Designing a minibinder for a STAS domain-containing protein

The target is a STAS domain-containing protein from Acidobacteriota.

Target sequence: MLTIGKRFEEAGAVTLSLAGKFSGGCIGELRRAIDAARRKHQQVVIDLGEVTLIDRPCLQFLADQIRRDIKLVNCPEYIQPWICRESSG

Starting design: SSEEEEEDELFELLFNIQEIVANSPEAKKALIKAVKSAGSPEKYMEYLEDFLEILKENGINPEEVAENPELFFEIMEKVLERQAKKKQ

Modelled complex:
């Protein structure tokens, strides 16, 4: 189960804090939160510090979002290399 | 297409390992140590390939690793030893 927290930052940014299992069924909820922030012209930061599991569709989704000016922080070190590969391709 | 099949197997392995590291701080530390020792995404994938190779040599399915932390640690130690010998 994925929990998405929202924290508004200075300079018009919003941090979406993910906690739990980020699996394909959760992409829609996250996409809606990202889209809402973009409609308000907010920069989006996704915090992965409390994520315990990421499946392949979610990795691809994050890689696509990086190409769309989304910043990731606190990515688990054992997942980071895989995200780098997905975003390179 | 053989590279796609290997990548699918590697991701399946990583997916099963995540369950153990979520519930075992020791397993999480071991996996992070492997990432740091590797020093690059490409080398890290090589560590995972060694892990998968050891599973195949012993007839072990990746799902068995998710259910058995002792097995995870045993295989990870062998991977680190193999990779340390390659770093002269």
């Amino acid at each position: 189960m994925l929990t998405i927290g929202k924290r508004f930052e200075e300079a018009g940014a919003v941090t979406l804090s993910l906690a739990g299992k980020f699996s394909g069924g959760c992409i829609g909820e996250l996409r809606r939160a990202i889209d809402a922030a973009r409609r308000k012209h907010q920069q989006v930061v996704i915090d992965l510090g409390e994520v315990t599991l990421i499946d392949r569709p979610c990795l691809q989704f994050l890689a696509d979002q990086i190409r769309r000016d989304i910043k990731l922080v606190n990515c688990p070190e054992y997942i980071q290399p895989w995200i780098c590969r997905e975003s390179s391709g | 297409s053989s590279e796609e099949e290997e990548e699918d197997e590697l991701f399946e392995l990583l997916f099963n390992i995540q369950e153990i590291v979520a519930n075992s701080p020791e397993a999480k530390k071991a996996l992070i140590k492997a990432v740091k020792s590797a020093g690059s995404p490409e080398k890290y994938m090589e560590y995972l390939e060694d892990f998968l190779e050891i599973l195949k040599e012993n007839g072990i399915n990746p799902e068995e690793v998710a259910e058995n932390p002792e097995l995870f640690f045993e295989i990870m130690e062998k991977v680190l030893e193999r990779q340390a010998k390659k770093k002269q």

All structures and binding outcomes here are model predictions, and experiments might show something different.

Design 1. What does E81A do in the binder's helix 5? Prediction: the edit is tolerated, with little change in rank. Neither side chain touches the target consistently, so the lost charge probably matters little. The starting design remains the running best.

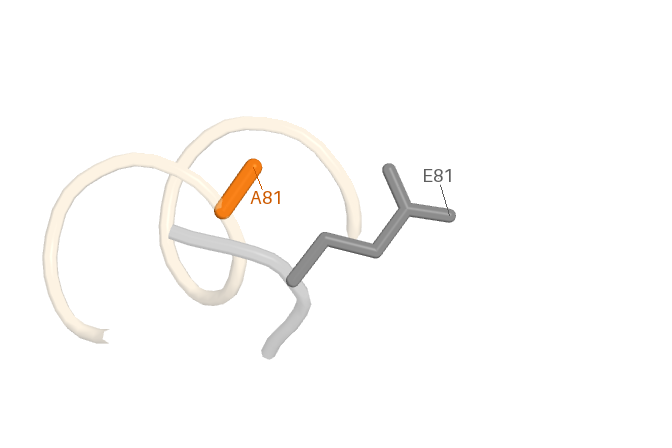
E81A has no target residue near enough to draw; close-ups show old side chains in gray, new ones in orange and target residues in blue. The close-ups each come from a single predicted structure, whose polar contacts are dashed; the discussion ignores those that don't recur across predictions.

Design 2. How does F15E fare in helix 1? Prediction: it ranks about level and is not kept. F15 lies against the target's L53 and D55, while glutamate retains only D55. The aromatic ring appears dispensable here.

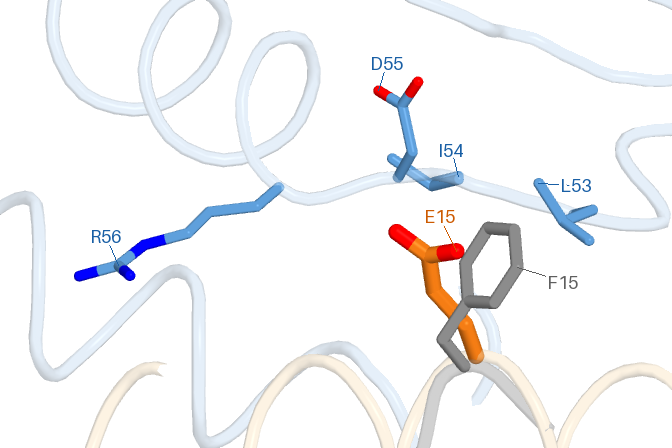
F15E beside target L53, I54, D55 and R56.

Design 3. What follows from L31K in helix 2? Prediction: it ranks far lower and is dropped. L31 rests against the target's Y78, whereas the lysine variant cannot be placed reliably. A charge may be a poor substitute for leucine's hydrophobic contact with the ring.

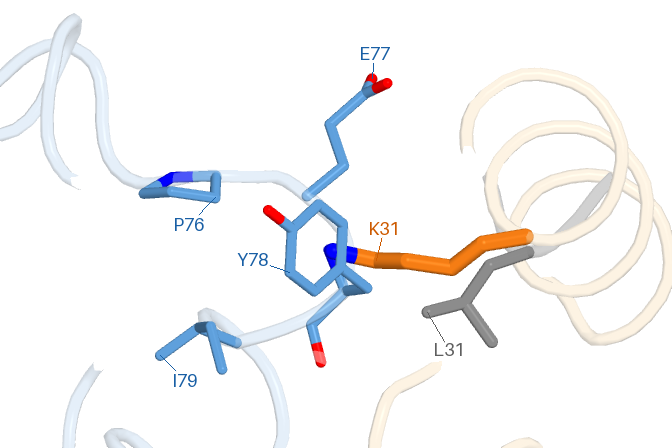
L31K, overlaid on the earlier design's pose, near target E77, Y78 and I79.

Design 4. What about E7S+L14S+L31E? Prediction: the set is severely damaging and is discarded. In the running best, E7 forms salt bridges with target R56 and R85, L14 touches I79 and W82, and L31 meets Y78. The variant has no dependable binding geometry. Losing charge pairing and hydrophobic surface could both contribute, but the edits cannot be judged separately.

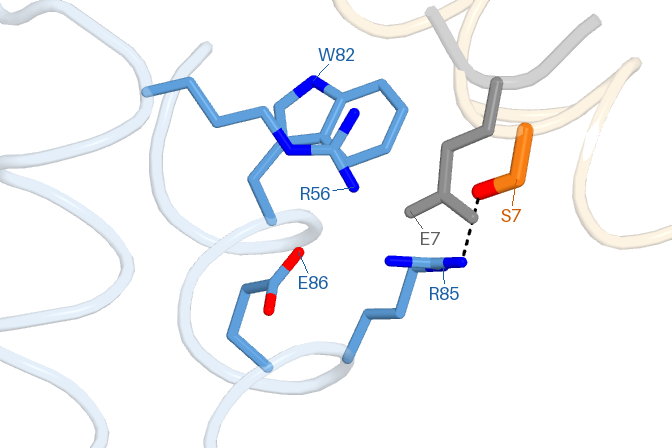
E7S with target R56, W82, R85 and E86.

Design 5. Where does E7Q+L10N+F11Y land? Prediction: far behind, with its position on the target uncertain, so it is set aside. Glutamine removes E7's charge, asparagine replaces the leucine against target W82, and tyrosine adds a hydroxyl to a ring that meets target D55, R56, L59 and W82. This design alone cannot tell us which change matters.

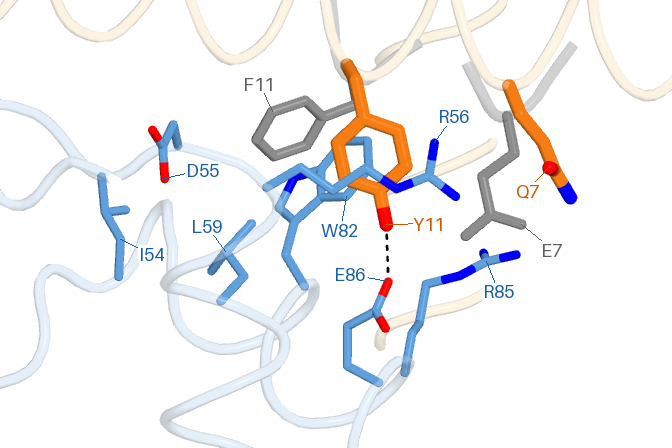
F11Y and E7Q near target R56, L59, W82, R85 and E86.

Design 6. How does helix 1 respond to L10R+Q18K+E19P? Prediction: the design ranks much worse, has no trustworthy pose and is dropped. Beforehand, L10 touches target W82, Q18 hydrogen-bonds to the backbone of target I54, and E19 pairs with target K21. Lysine cannot reproduce glutamine's amide and proline can disrupt a helix, so several causes are plausible.

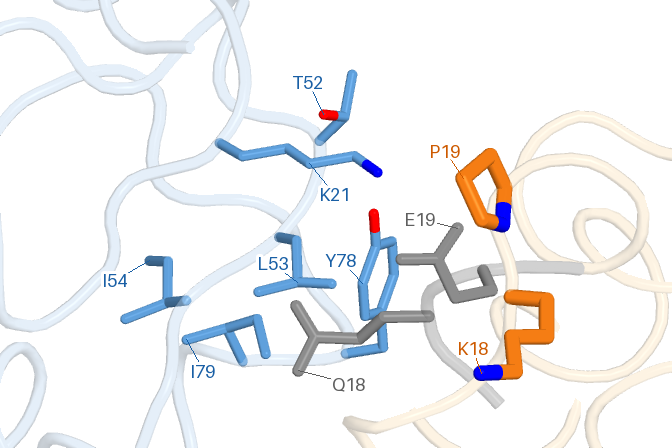
Q18K and E19P, overlaid on the earlier design's pose, near target K21, L53, I54 and I79.

Design 7. What happens with F11P+I32A? Prediction: it comes out far behind and is not kept. No reliable complex emerges. Proline removes the ring lying between target R56, L59 and W82 and may bend helix 1, while alanine shortens the side chain touching target E77. Either edit could contribute.

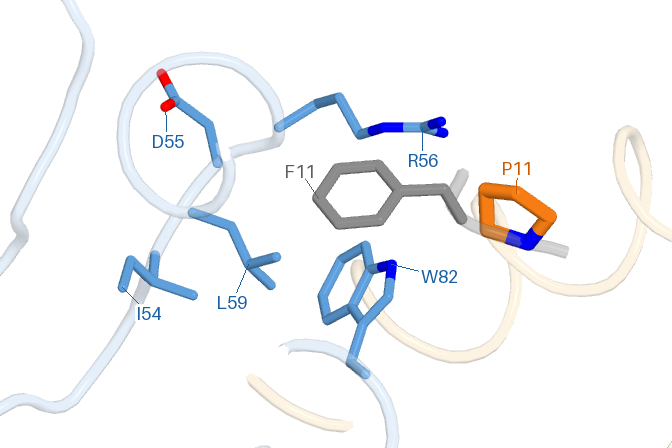
F11P among target D55, R56, L59 and W82.

Design 8. And I32R in helix 2? Prediction: it ranks lower, leaving the starting design as the running best. Arginine preserves isoleucine's contact with target E77 and adds a salt bridge to it. The contacts do not explain the decline, and they show that an extra charge pair need not improve a design.

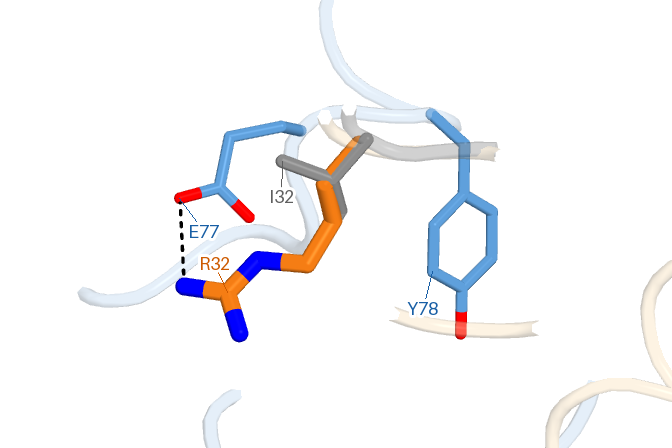
I32R beside target E77 and Y78.

Design 9. What does K28F+M45L bring? Prediction: a much lower rank, so neither edit stays. K28 lies along target Y78, and M45 in helix 3 reaches target W82 and R85. The variant's placement is uncertain. Rigid phenylalanine or branched leucine may fit less well than the flexible chain it replaces.

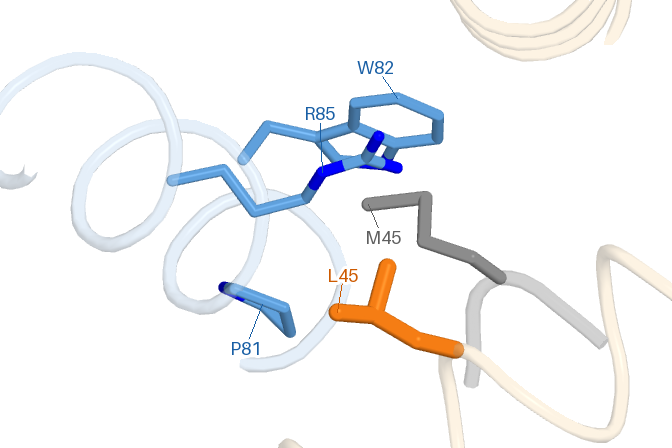
M45L near target P81, W82 and R85.

Design 10. How does L48M fare in helix 3? Prediction: it is advantageous and becomes the running best. Leucine has no consistent target contact, but methionine reaches W82, probably because its longer, flexible chain can settle against the indole ring. Binder P41 also gains target C84. The rank rises although the E7 bridge to target R56, the L14 contact with I79 and the Y44 hydrogen bond to Y78's backbone all disappear.

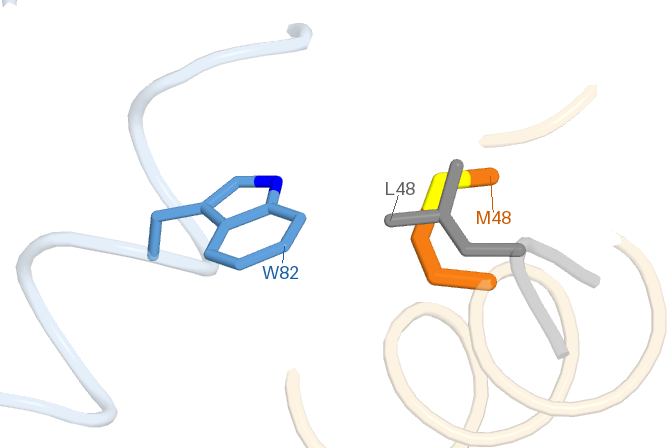
L48M with target W82.

Design 11. What is the effect of E7G+L10K? Prediction: the pair is strongly damaging and is discarded. Glycine loses the salt bridge to target R85 and may loosen helix 1. Lysine still touches target W82, but brings a positive charge to an arginine-rich area. Both changes could matter.

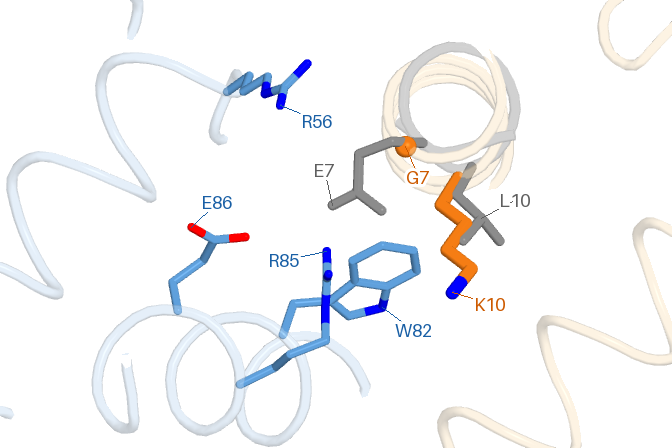
L10K and E7G near target R56, W82, R85 and E86.

Design 12. Where does V21I+Y44F rank? Prediction: higher, and both edits are carried forward. Position 21 in helix 1 still meets target Y78, and position 44 in helix 3 still meets P81. Elsewhere, binder F11 gains target R85 and E86 and L14 regains I79, while Q18 loses I79 and K28 loses Y78. More hydrophobic side chains may seat the helices better, and Y44's hydrogen bond was already gone, but neither edit is tested alone.

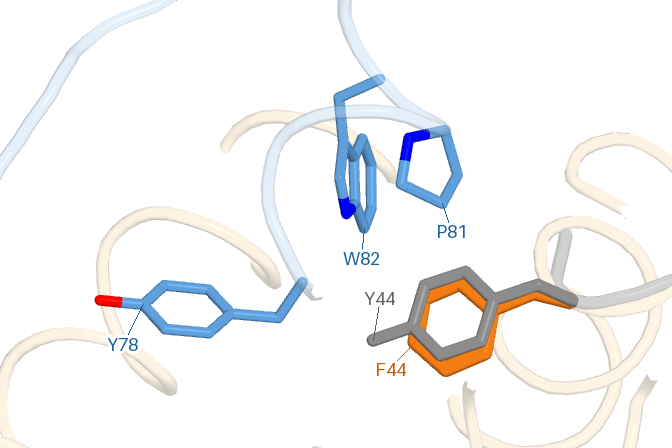
Y44F beside target Y78, P81 and W82.

Design 13. What do we expect from F11Y+F15V+P41S? Prediction: it comes out ahead and becomes the running best. Y11 keeps the ring's contacts with target R56, L59, W82, R85 and E86, and adds a hydrogen bond to E86. Position 15 shifts from target L53 to D55, S41 keeps P81 and C84, and binder L14 loses I79. The new bond is a plausible contributor, though the credit cannot be divided. F11Y also appeared in design 5, so its accompanying edits or background seem to matter.

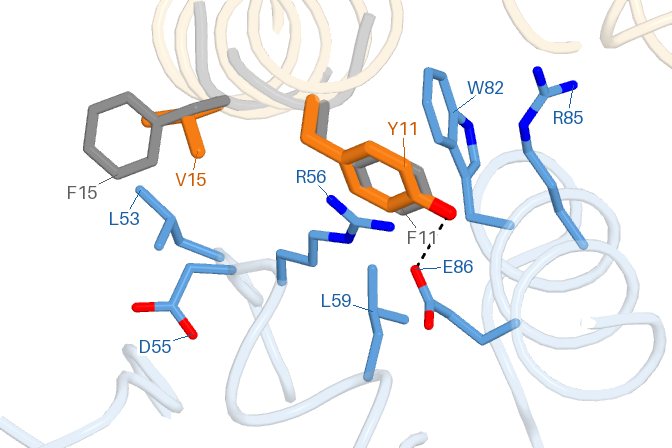
F11Y and F15V with target L53, D55, R56, W82 and E86.

Design 14. How about D8E+E19H+S41L? Prediction: it ranks far worse and is not kept. D8's salt bridge with target R56 gives way to a glancing contact, histidine sits more fully against target L53, and leucine retains P81 and C84. Leucine's bulk or the altered charge interactions could be responsible, but the contacts do not settle it.

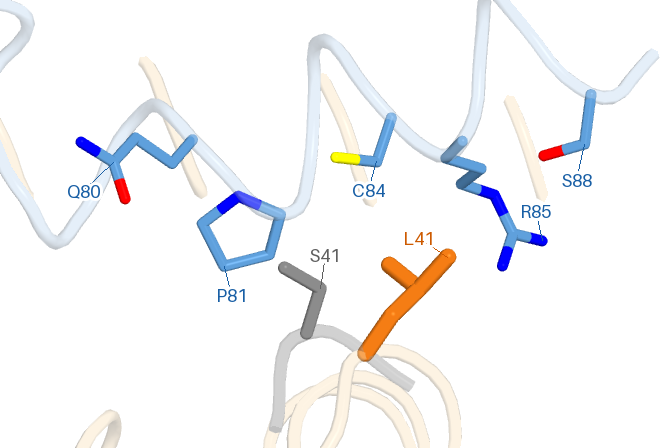
S41L near target Q80, P81, C84 and R85.

Design 15. What does Y11V do? Prediction: it falls far behind, so tyrosine stays. Valine still touches target R56 and W82, but loses L59, R85 and E86, including the hydrogen bond. Binder L14 and Q18 regain target I79 without making up the difference. This single edit suggests that the site needs the reach and breadth of a large side chain.

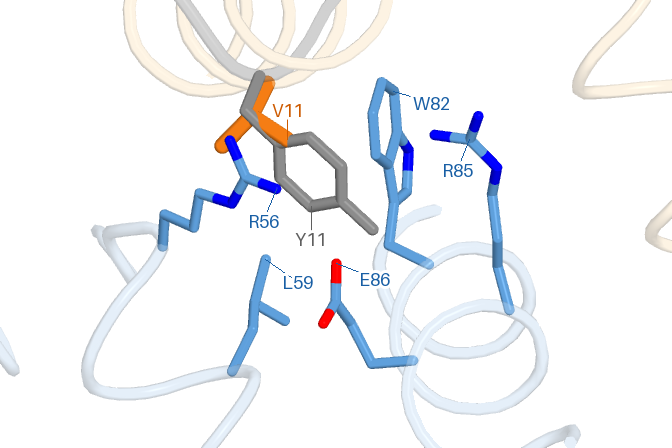
Y11V among target R56, L59, W82, R85 and E86.

Design 16. And D8T in helix 1? Prediction: it is tolerated, ranking about the same, and the running best is unchanged. Threonine gives up the salt bridge to target R56 and makes no lasting contact instead. That bridge seems dispensable, so its loss alone is unlikely to explain design 14.

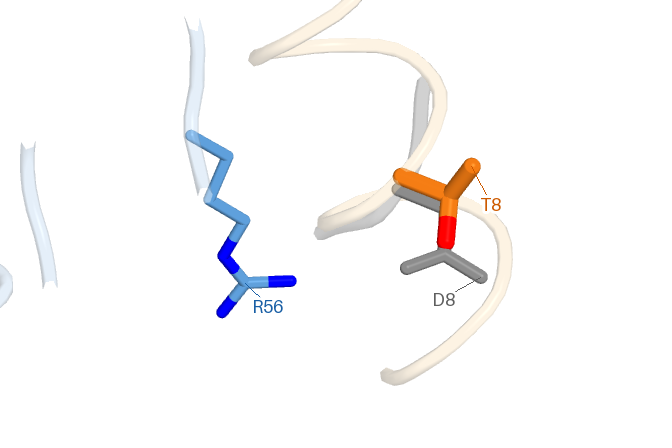
D8T with target R56.

Design 17. What comes of E7A+D8E+L10F? Prediction: it ranks much lower and is dropped. The bridges from E7 to target R85 and from D8 to target R56 vanish, though binder E4 now pairs with R56. F10 touches target W82 and R85, while binder Y11 loses R85. The new ring may crowd Y11, or E7's charge may be missed; the two possibilities are not separated.

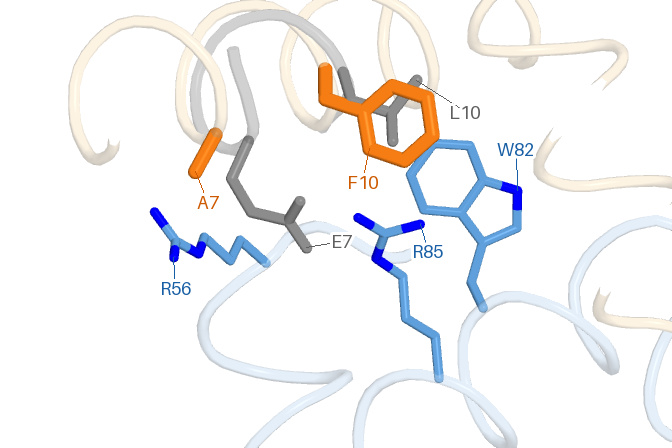
L10F and E7A near target R56, W82 and R85.

The overall best is design 13, carrying F11Y+F15V+V21I+P41S+Y44F+L48M. It ranks far higher than the starting design, and its interface is predicted with confidence.

Final design: SSEEEEEDELYELLVNIQEIIANSPEAKKALIKAVKSAGSSEKFMEYMEDFLEILKENGINPEEVAENPELFFEIMEKVLERQAKKKQ

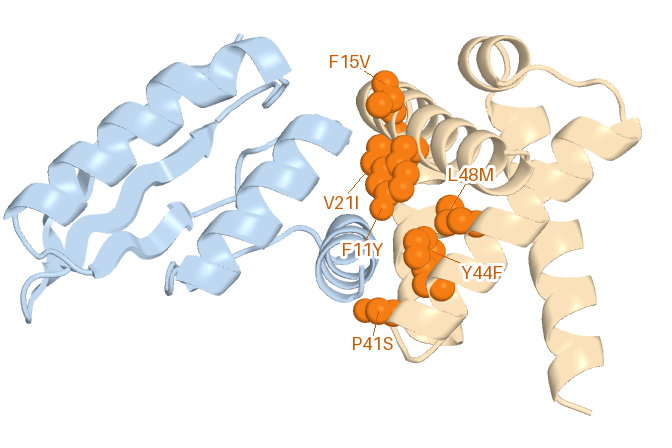
The final complex, with the target in pale blue, the binder in pale orange and side chains that differ from the start as orange spheres.

What does this target want from a binder? The predictions favor a large aromatic residue at binder position 11, with tyrosine spanning target R56, L59, W82 and R85 and hydrogen-bonding to E86. They also favor hydrophobic cover for the target's rings: L10, L14, M45 and M48 around W82, I21, L31 and V35 around Y78, and F44 against P81. Of these, M48 and L31 have support from single edits.

Among the binder's polar residues, Q18 bonds to the backbone of target I54, while E7 and E49 pair with target R85. Every design replacing E7 ranks far lower, although each includes other edits. Positions 8, 15 and 81 appear more forgiving. The predictions argue against a small residue at 11, a charge at 31 and arginine at 32, and, less directly, against proline within helix 1.